# Mutational analysis of a minibinder against a bacteriocin immunity protein

The target was a bacteriocin immunity protein from Flavobacteriaceae, or possibly one domain of it.

Target sequence: MENKTLIQNLILDILASDNIDKKRAIRNQVVKLFKDSKLVNHTPVAIRLNTSLELKETIDNYITHDNTASREALKNMYSFVSQLLCDDVKIAG

Starting binder sequence: DFRAFLRAVRGFTRAQVRREISRRAEAARIPFRNMARLVGELKGAGASDIEIGAATRPMRFFRRTHRQLPQHLRLLDAEDRRRRQ

The two are predicted to dock like this:
């Protein structure tokens, strides 16, 4: 299973769950997988925008403050991350 | 900061930098618009600046990604033109 698909599904599971313990367990898994992702390791350093940090902080904020604003923030981070993970720029022909 | 940007793109071709900036800026465009709308809704509901900032934390990240990175690319292009002359 590809790590990028797994990361996307885990973020969706956080959004769908009503169980805070489950959310925390999934957050830990997402953070670990994201640290090892190509987003962190293969992009030019100068144009890295601390995506891993923003994603982690957005998940943490949603878990802590389960409200409409934090939920929408996580949905927006999901959309951003999905574009970066699933829409890889083709280099090999 | 443009100087920090220049240091960080050393070792990458202009095509690589242009492609990554464009990719990230496009990916942030819709999230930025969505968060900007949410900020407006929260302001209309009477939320304080502190509450809005906490609730919409990634807004600044999306703004930088969507707007500031492409501006740095334009500055790179201008620098390249000057060096050719």
């Amino acid at each position: 299973m590809e790590n990028k698909t797994l990361i996307q599904n885990l973020i969706l599971d956080i959004l769908a769950s009503d169980n805070i313990d489950k959310k925390r367990a999934i957050r830990n898994q997402v953070v670990k997988l994201f640290k090892d992702s190509k987003l962190v390791n293969h992009t030019p350093v100068a144009i890295r925008l601390n995506t891993s940090l923003e994603l982690k902080e957005t998940i943490d904020n949603y878990i802590t403050h389960d409200n409409t604003a934090s939920r929408e923030a996580l949905k927006n981070m999901y959309s951003f991350v999905s574009q970066l993970l699933c829409d890889d720029v083709k280099i090999a022909g | 900061d443009f100087r920090a940007f220049l240091r960080a793109v050393r070792g990458f071709t202009r095509a690589q930098v242009r492609r990554e900036i464009s990719r990230r800026a496009e990916a942030a465009r819709i999230p930025f618009r969505n968060m900007a709308r949410l900020v407006g809704e929260l302001k209309g509901a009477g939320a304080s600046d502190i509450e809005i900032g906490a609730a919409t934390r990634p807004m600044r990240f999306f703004r930088r990604t969507h707007r500031q990175l492409p501006q740095h690319l334009r500055l790179l292009d201008a620098e390249d033109r000057r060096r050719r002359q």

All structures and effects on binding described here were computed, and however reasonable they appear, none was measured.

## 1. A28V, M35R and T65Y

The first mutant enlarged three binder residues through A28V, M35R and T65Y. A28 and T65 had rested against target F80, and M35 against target A73 and N76. On a first assessment, the combination seemed to harm predicted binding severely, and the starting design remained the parent. No reliable complex was obtained. Crowding around target F80 or the new charge at binder position 35 may have been responsible.

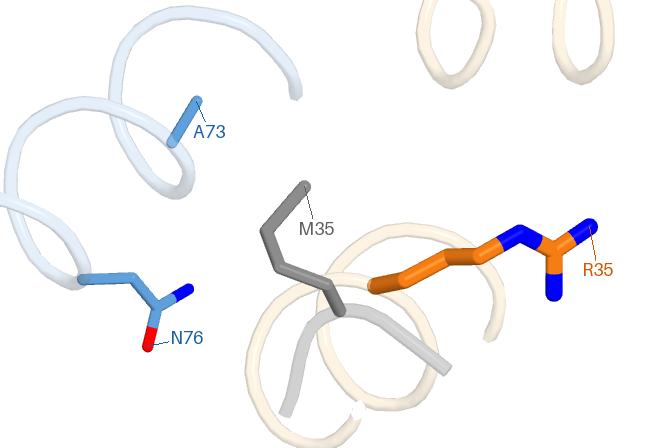
M35R overlaid on the parent's pose near target A73 and N76, with the old side chain in gray, the new one in orange and target residues in blue. In every panel, a dashed line is a polar contact in that particular model; the text goes by what most predictions agree on, which may be fewer bonds.

## 2. A27Q and Q71E

A27Q lengthened a residue that touched target F80 and Q83, while Q71E altered one with no lasting contact. In a word, the prediction was worse, and by a wide margin, so the parent was kept. The mutant could not be placed with confidence, leaving no contacts to show whether one mutation or their pairing was at fault.

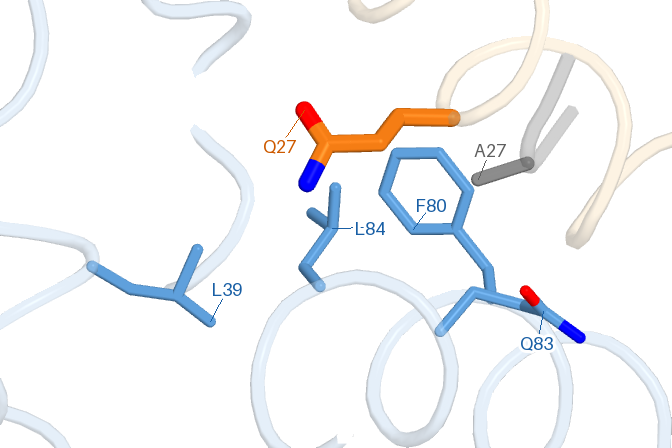
A27Q overlaid on the parent's pose, beside target F80, Q83 and L84.

## 3. A55E and F61G

A55E charged a residue that grazed target A69, S70 and A73, and F61G removed a ring seated against target T51, E54, M77 and F80. A binder carrying both was expected to lose much of its affinity, and neither was retained. Its position on the target was uncertain. Glycine probably left a hydrophobic surface uncovered and weakened the binder's third helix, although the glutamate may also have interfered.

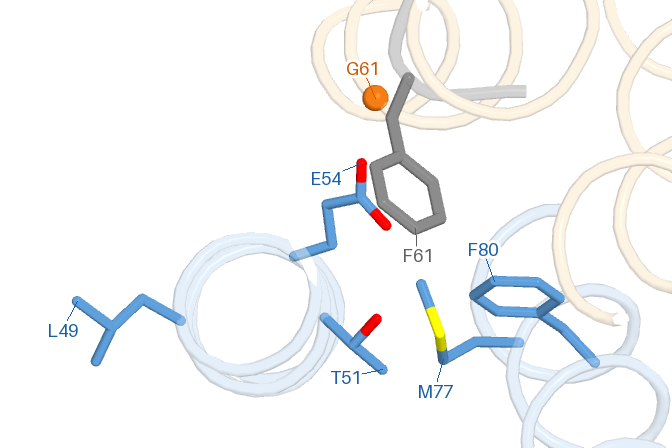
F61G among target T51, E54, M77 and F80.

## 4. E20M and P58A

E20M replaced a glutamate lying at the edge of target T43 and P44, and P58A replaced a proline touching target A73. At first sight the pair appeared to help predicted binding, and this mutant became the parent.

M20 now packed against target T43 and P44, while A58 preserved the proline's contact. Binder M35 and L38 also reached target E72, and binder I50 met target H65. Methionine plausibly suited the nonpolar ring of P44 better than a carboxylate did, and alanine may have regularized the third helix, but their contributions could not be separated.

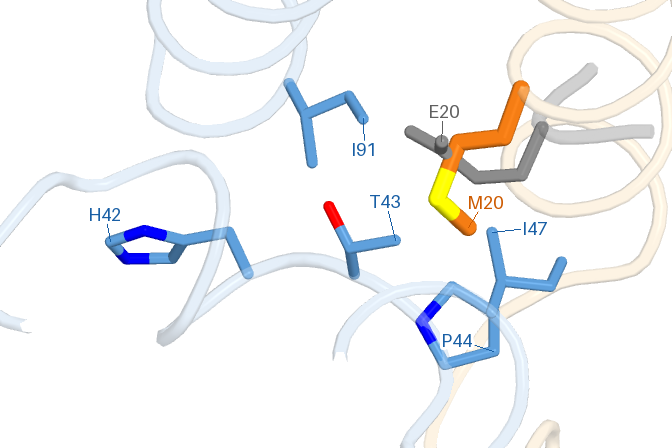
E20M near target H42, T43 and P44.

## 5. A27G and F61S

A27G removed a methyl group from beside target F80 and Q83, and F61S took the aromatic ring away from target E54, M77 and F80. The computed verdict, put briefly, was far worse, and the parent stood. No convincing binding mode emerged. This second loss involving binder F61 suggested that its ring mattered, though glycine could also have loosened the second helix.

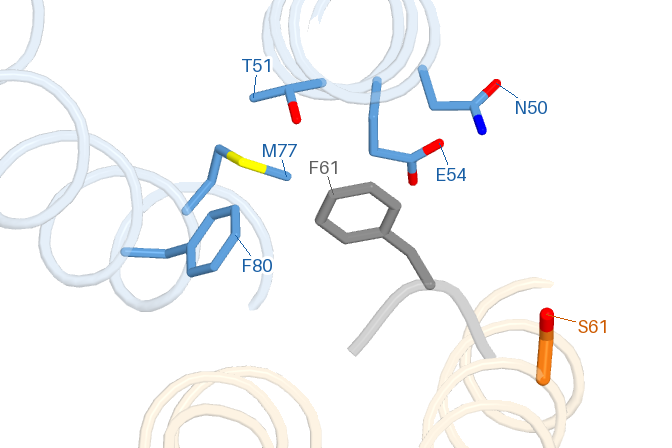
F61S superimposed on the parent's pose, with target E54, M77 and F80.

## 6. F2L and R24M

F2L changed a residue without a stable target contact. R24M replaced an arginine that lay against target I47 and L84 and hydrogen-bonded to target T51. With both in place, affinity was predicted to hold roughly steady, and the parent was unchanged. L2 made no regular contact, while M24 kept the packing without the hydrogen bond. The arginine had perhaps contributed mainly through its aliphatic stem.

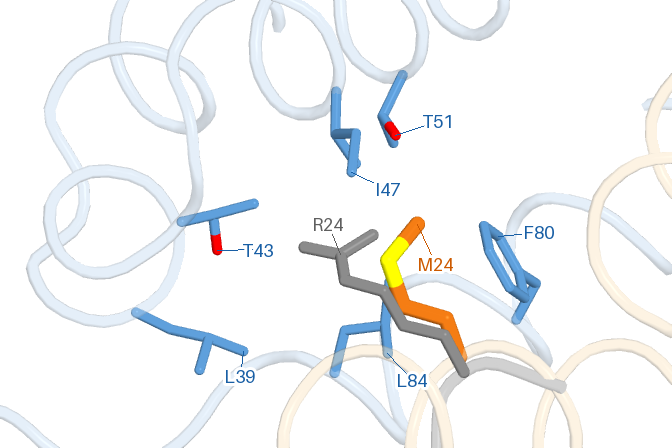
R24M beside target I47, T51 and L84.

## 7. R24K, A27Q and H72V

This mutant combined R24K, A27Q and H72V. R24 had contacted target I47, T51 and L84, A27 had touched target F80 and Q83, and H72 had lacked a steady partner. An initial reading indicated that the set aided predicted binding, and all three were carried forward.

K24 formed a salt bridge with target D88 and packed against target T43 and L84. Q27 touched target Q83, and V72 reached target P44. Binder F5 settled on the target's H42–P44 loop, while binder F12 and M20 left P44. The charge pair and the new nonpolar contacts offered likely explanations. A27Q, also present in mutant 2, was evidently tolerable in this setting.

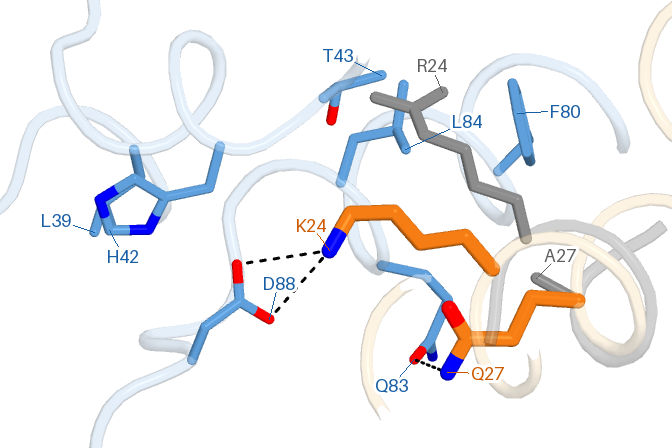
R24K and A27Q with target T43, Q83, L84 and D88.

## 8. K24R and Q27A

K24R and Q27A restored two starting residues. K24 had engaged target T43, L84 and D88, and Q27 had touched target Q83. One word described the predicted result: worse. The parent was retained.

R24 packed against target I47 and L84 without the salt bridge, A27 regained target F80, and binder F5 moved from the loop to target I47. Since V72 was still present, the parent's advantage seemed to rest on K24, Q27 or both.

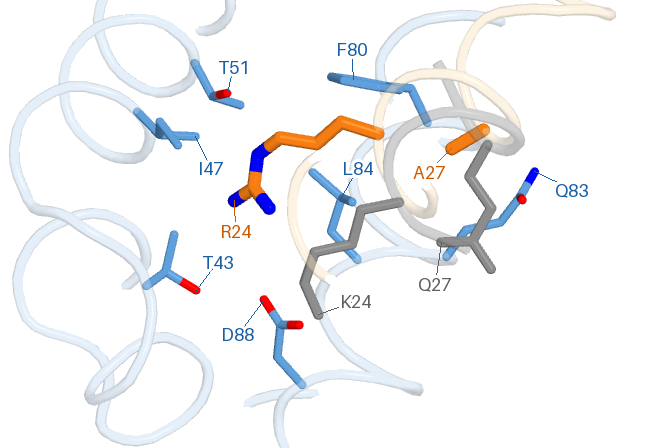
K24R and Q27A with target I47, F80, L84 and D88.

## 9. F12R and P31A

F12R replaced a loop residue lying against target H42 and V89, and P31A replaced a helical proline touching target N76. Affinity was expected to stay about level in a binder bearing both, and they were not adopted. R12 still touched target V89 and formed a salt bridge with target D87, while A31 kept the proline's contact. The charge pair may have compensated for lost aromatic packing.

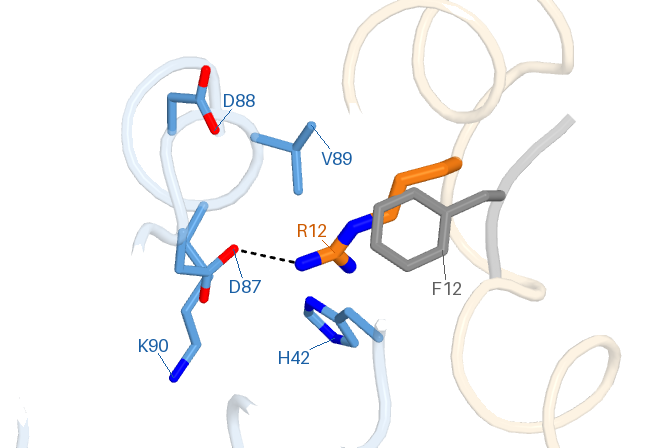
F12R near target H42, D87 and V89.

## 10. K24R and V72H

K24R again replaced the lysine contacting target T43, L84 and D88, now alongside V72H, which removed the valine from target P44. On brief inspection the pair seemed to hurt predicted binding, so the parent was kept.

R24 formed salt bridges with target D87 and D88 and a hydrogen bond with target T43. However, H72 had no steady contact, and binder F5 left target H42 and T43. The added polar interactions apparently did not repay the lost packing along this loop.

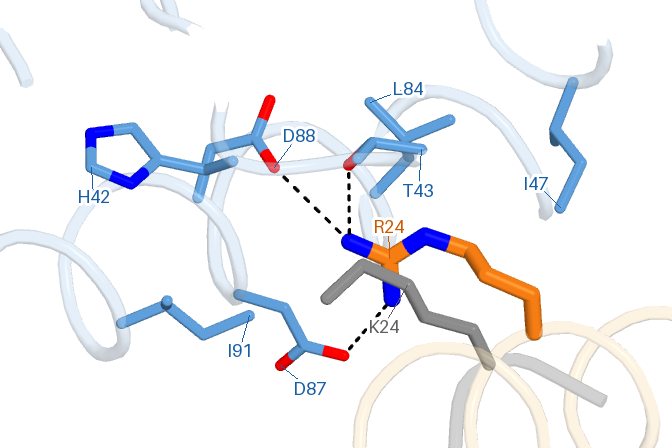
K24R beside target T43, D87 and D88.

## 11. R14L, K24R and V72H

R14L, at a position without persistent contacts, joined K24R and V72H, which again altered the residues facing target D88 and P44. Were the binder to carry all three, its modelled affinity would fall steeply, and none was kept.

R24 paired with target D87, while neither L14 nor H72 engaged the target. Only R14L distinguished this mutant from the previous one, so it probably deepened the loss, for reasons the contacts did not explain.

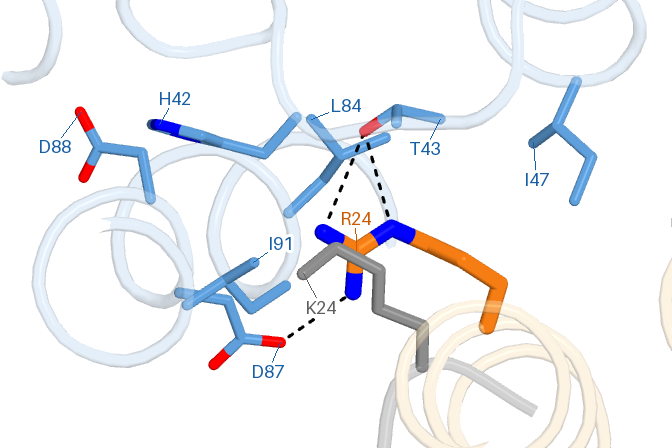
K24R with target T43, I47, L84 and D87.

## 12. K24Y and P31L

K24Y put an aromatic ring in place of the lysine paired with target D88, and P31L enlarged the residue on target N76. The prediction could be summed up as worse, and the parent stayed.

Y24 hydrogen-bonded to target H42 and D87, and L31 extended to target F80. Yet the salt bridge disappeared, as did the contacts of binder F12, M20 and I21 with target V89, D88 and P44, respectively. The bulkier residues may have gained their contacts at the expense of others.

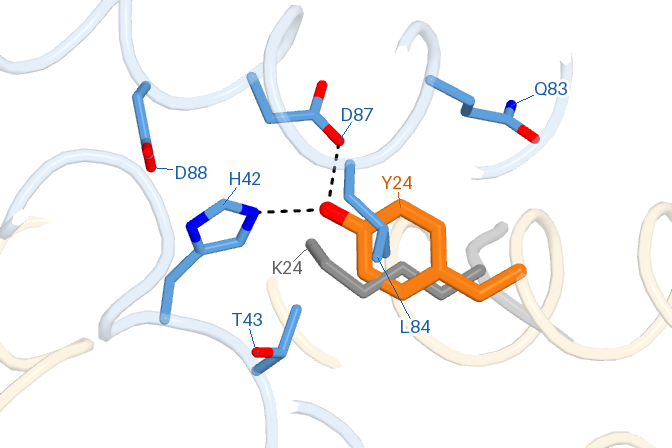
K24Y among target H42, T43, L84 and D87.

## 13. R19K and Q27F

R19K shortened a residue that only brushed target A92, and Q27F replaced the glutamine against target Q83. A first look suggested serious damage to predicted binding, and the mutant was set aside. It yielded no trustworthy complex. A rigid ring may have fitted poorly where alanine and flexible glutamine had been accommodated, but R19K could not be cleared.

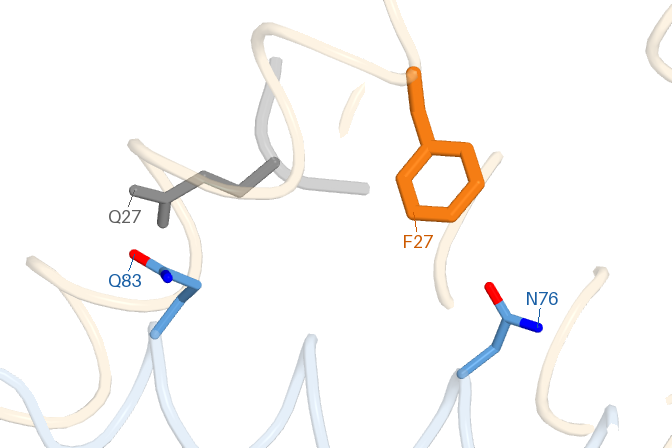
Q27F overlaid on the parent's pose, near target N76 and Q83.

## 14. R19D and I50K

R19D reversed the charge near target A92, while I50K replaced an isoleucine resting on target H65. In short, the computed outcome was much worse, and the parent was unchanged. D19 had no regular partner, K50 still touched target H65, and binder F5 lost target H42 and T43. Aspartate may have been repelled by the target's acidic D87 and D88, or lysine may have packed less well than isoleucine.

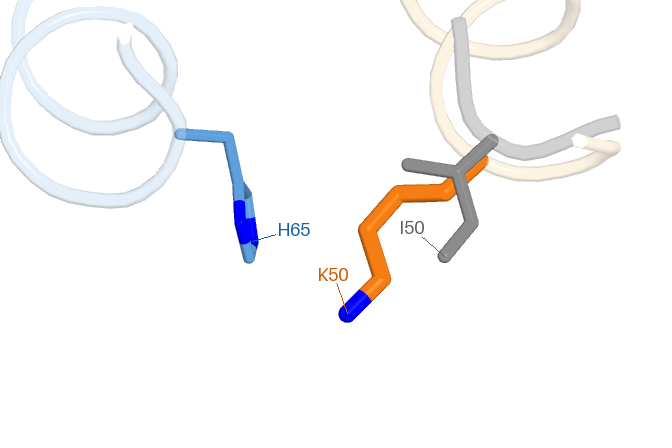
I50K beside target H65.

## 15. A54S and P70L

A54S added a hydroxyl to a residue in marginal contact with target N61 and A69, and P70L replaced a proline with no steady partner. A binder with both was predicted to gain affinity, and this mutant became the parent.

S54 hydrogen-bonded to target N61 and packed against target A69, which binder L38 also reached. L70 made no lasting contact. The benefit could have come from the hydrogen bond, from relieving the third helix of a proline, or from both.

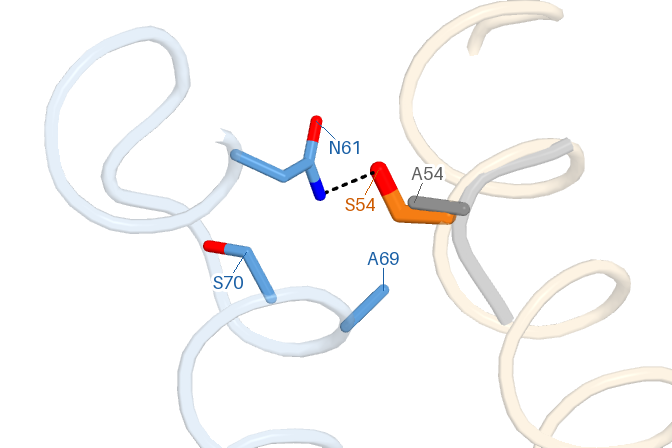
A54S with target N61, A69 and S70.

## 16. R19L, M35R and F61V

R19L, M35R and F61V altered three interface residues. R19 had hydrogen-bonded to the backbone of target A92, M35 had covered target E72, A73 and N76, and F61 had lain among target N50, T51, E54, M77 and F80. On initial review, predicted binding appeared badly impaired, and the parent was retained. No dependable placement was found. Valine was probably too short to replace the ring, although M35R had also featured in an earlier large loss.

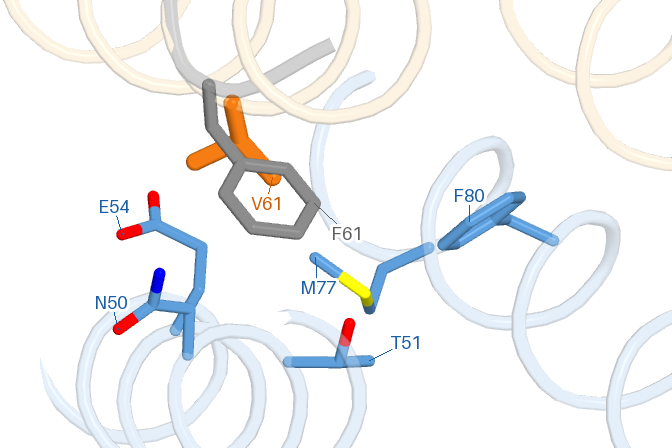
F61V superimposed on the parent's pose, among target N50, T51, E54, M77 and F80.

## 17. Q16E, E51L and A55L

This mutant carried Q16E, E51L and A55L. Q16 had touched target A92, E51 had hydrogen-bonded to the backbone of target T68 and A69, and A55 had grazed that same alanine. Reduced to a word, the prediction was worse, markedly so, and the parent stood.

The binder shifted, and none of the new residues held a contact. Leucine's side chain cannot accept hydrogen bonds, so E51L plausibly released an anchor, though it was not tested alone.

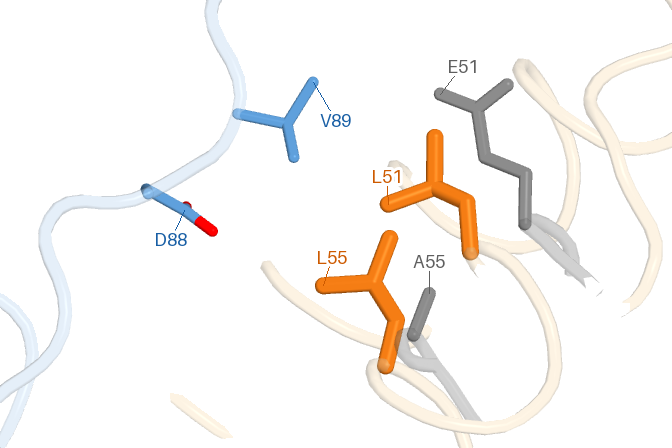
E51L and A55L, with the parent laid onto the mutant's pose and target D88 and V89 drawn.

## 18. P31S and E51W

P31S changed the residue on target N76, and E51W replaced the glutamate held against target N67, T68 and A69. If the binder carried both, its affinity was expected to drop sharply, so neither was adopted. The complex could not be modelled with confidence. Loss of the carboxylate was again a likely cause, perhaps compounded by the bulk of tryptophan or by P31S.

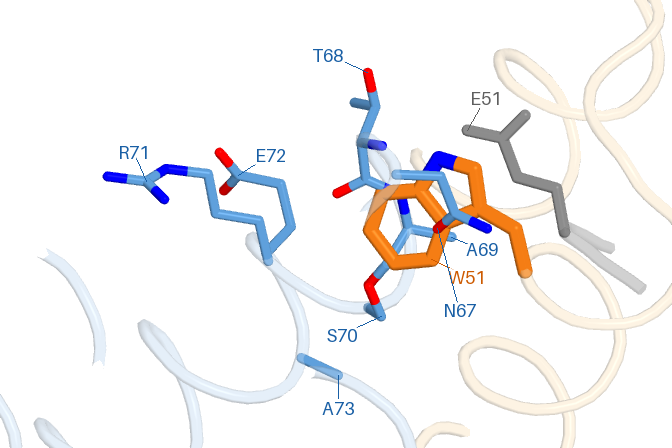
E51W overlaid on the parent's pose, beside target N67, T68 and A69.

## The best design and the target's preferences

Mutant 15 was the best design and was predicted to bind far better than the start. It carried E20M, R24K, A27Q, A54S, P58A, P70L and H72V.

Final binder sequence: DFRAFLRAVRGFTRAQVRRMISRKAEQARIPFRNMARLVGELKGAGASDIEIGSATRAMRFFRRTHRQLLQVLRLLDAEDRRRRQ

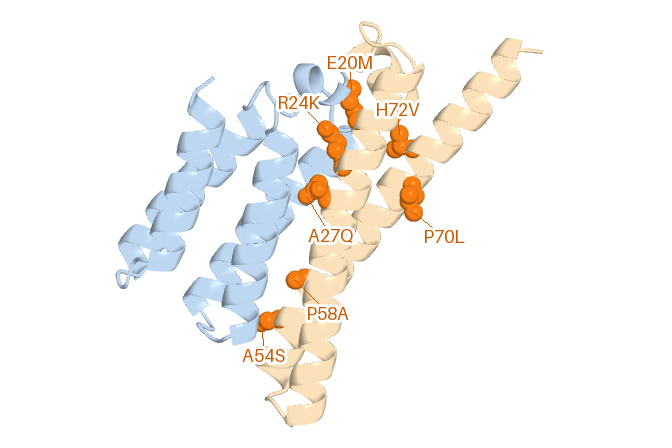
The final complex, with the target in pale blue, the binder in pale orange and side chains that differ from the start as orange spheres.

The predictions favored a hydrophobic center, with binder F61 and F62 over target M77 and F80, compact residues at positions 28, 58 and 65, and methionine at 35. Polar anchors flanked it. On one side, binder E51 met the backbone of target T68 and A69, and binder S54 met target N61. On the other, binder K24 paired with target D88, and binder R19 reached the backbone of target A92. Nonpolar residues at binder positions 20 and 72 and the removal of prolines from the third helix accompanied gains, while position 12 accepted either phenylalanine or arginine.

The predictions argued against shrinking binder F61, making E51 hydrophobic, or placing arginine at 35, phenylalanine at 27 or leucine at 14. Replacing K24 with arginine or tyrosine also accompanied losses, even when polar contacts were added. Because the mutations were made in groups, these preferences for individual positions remained inferences.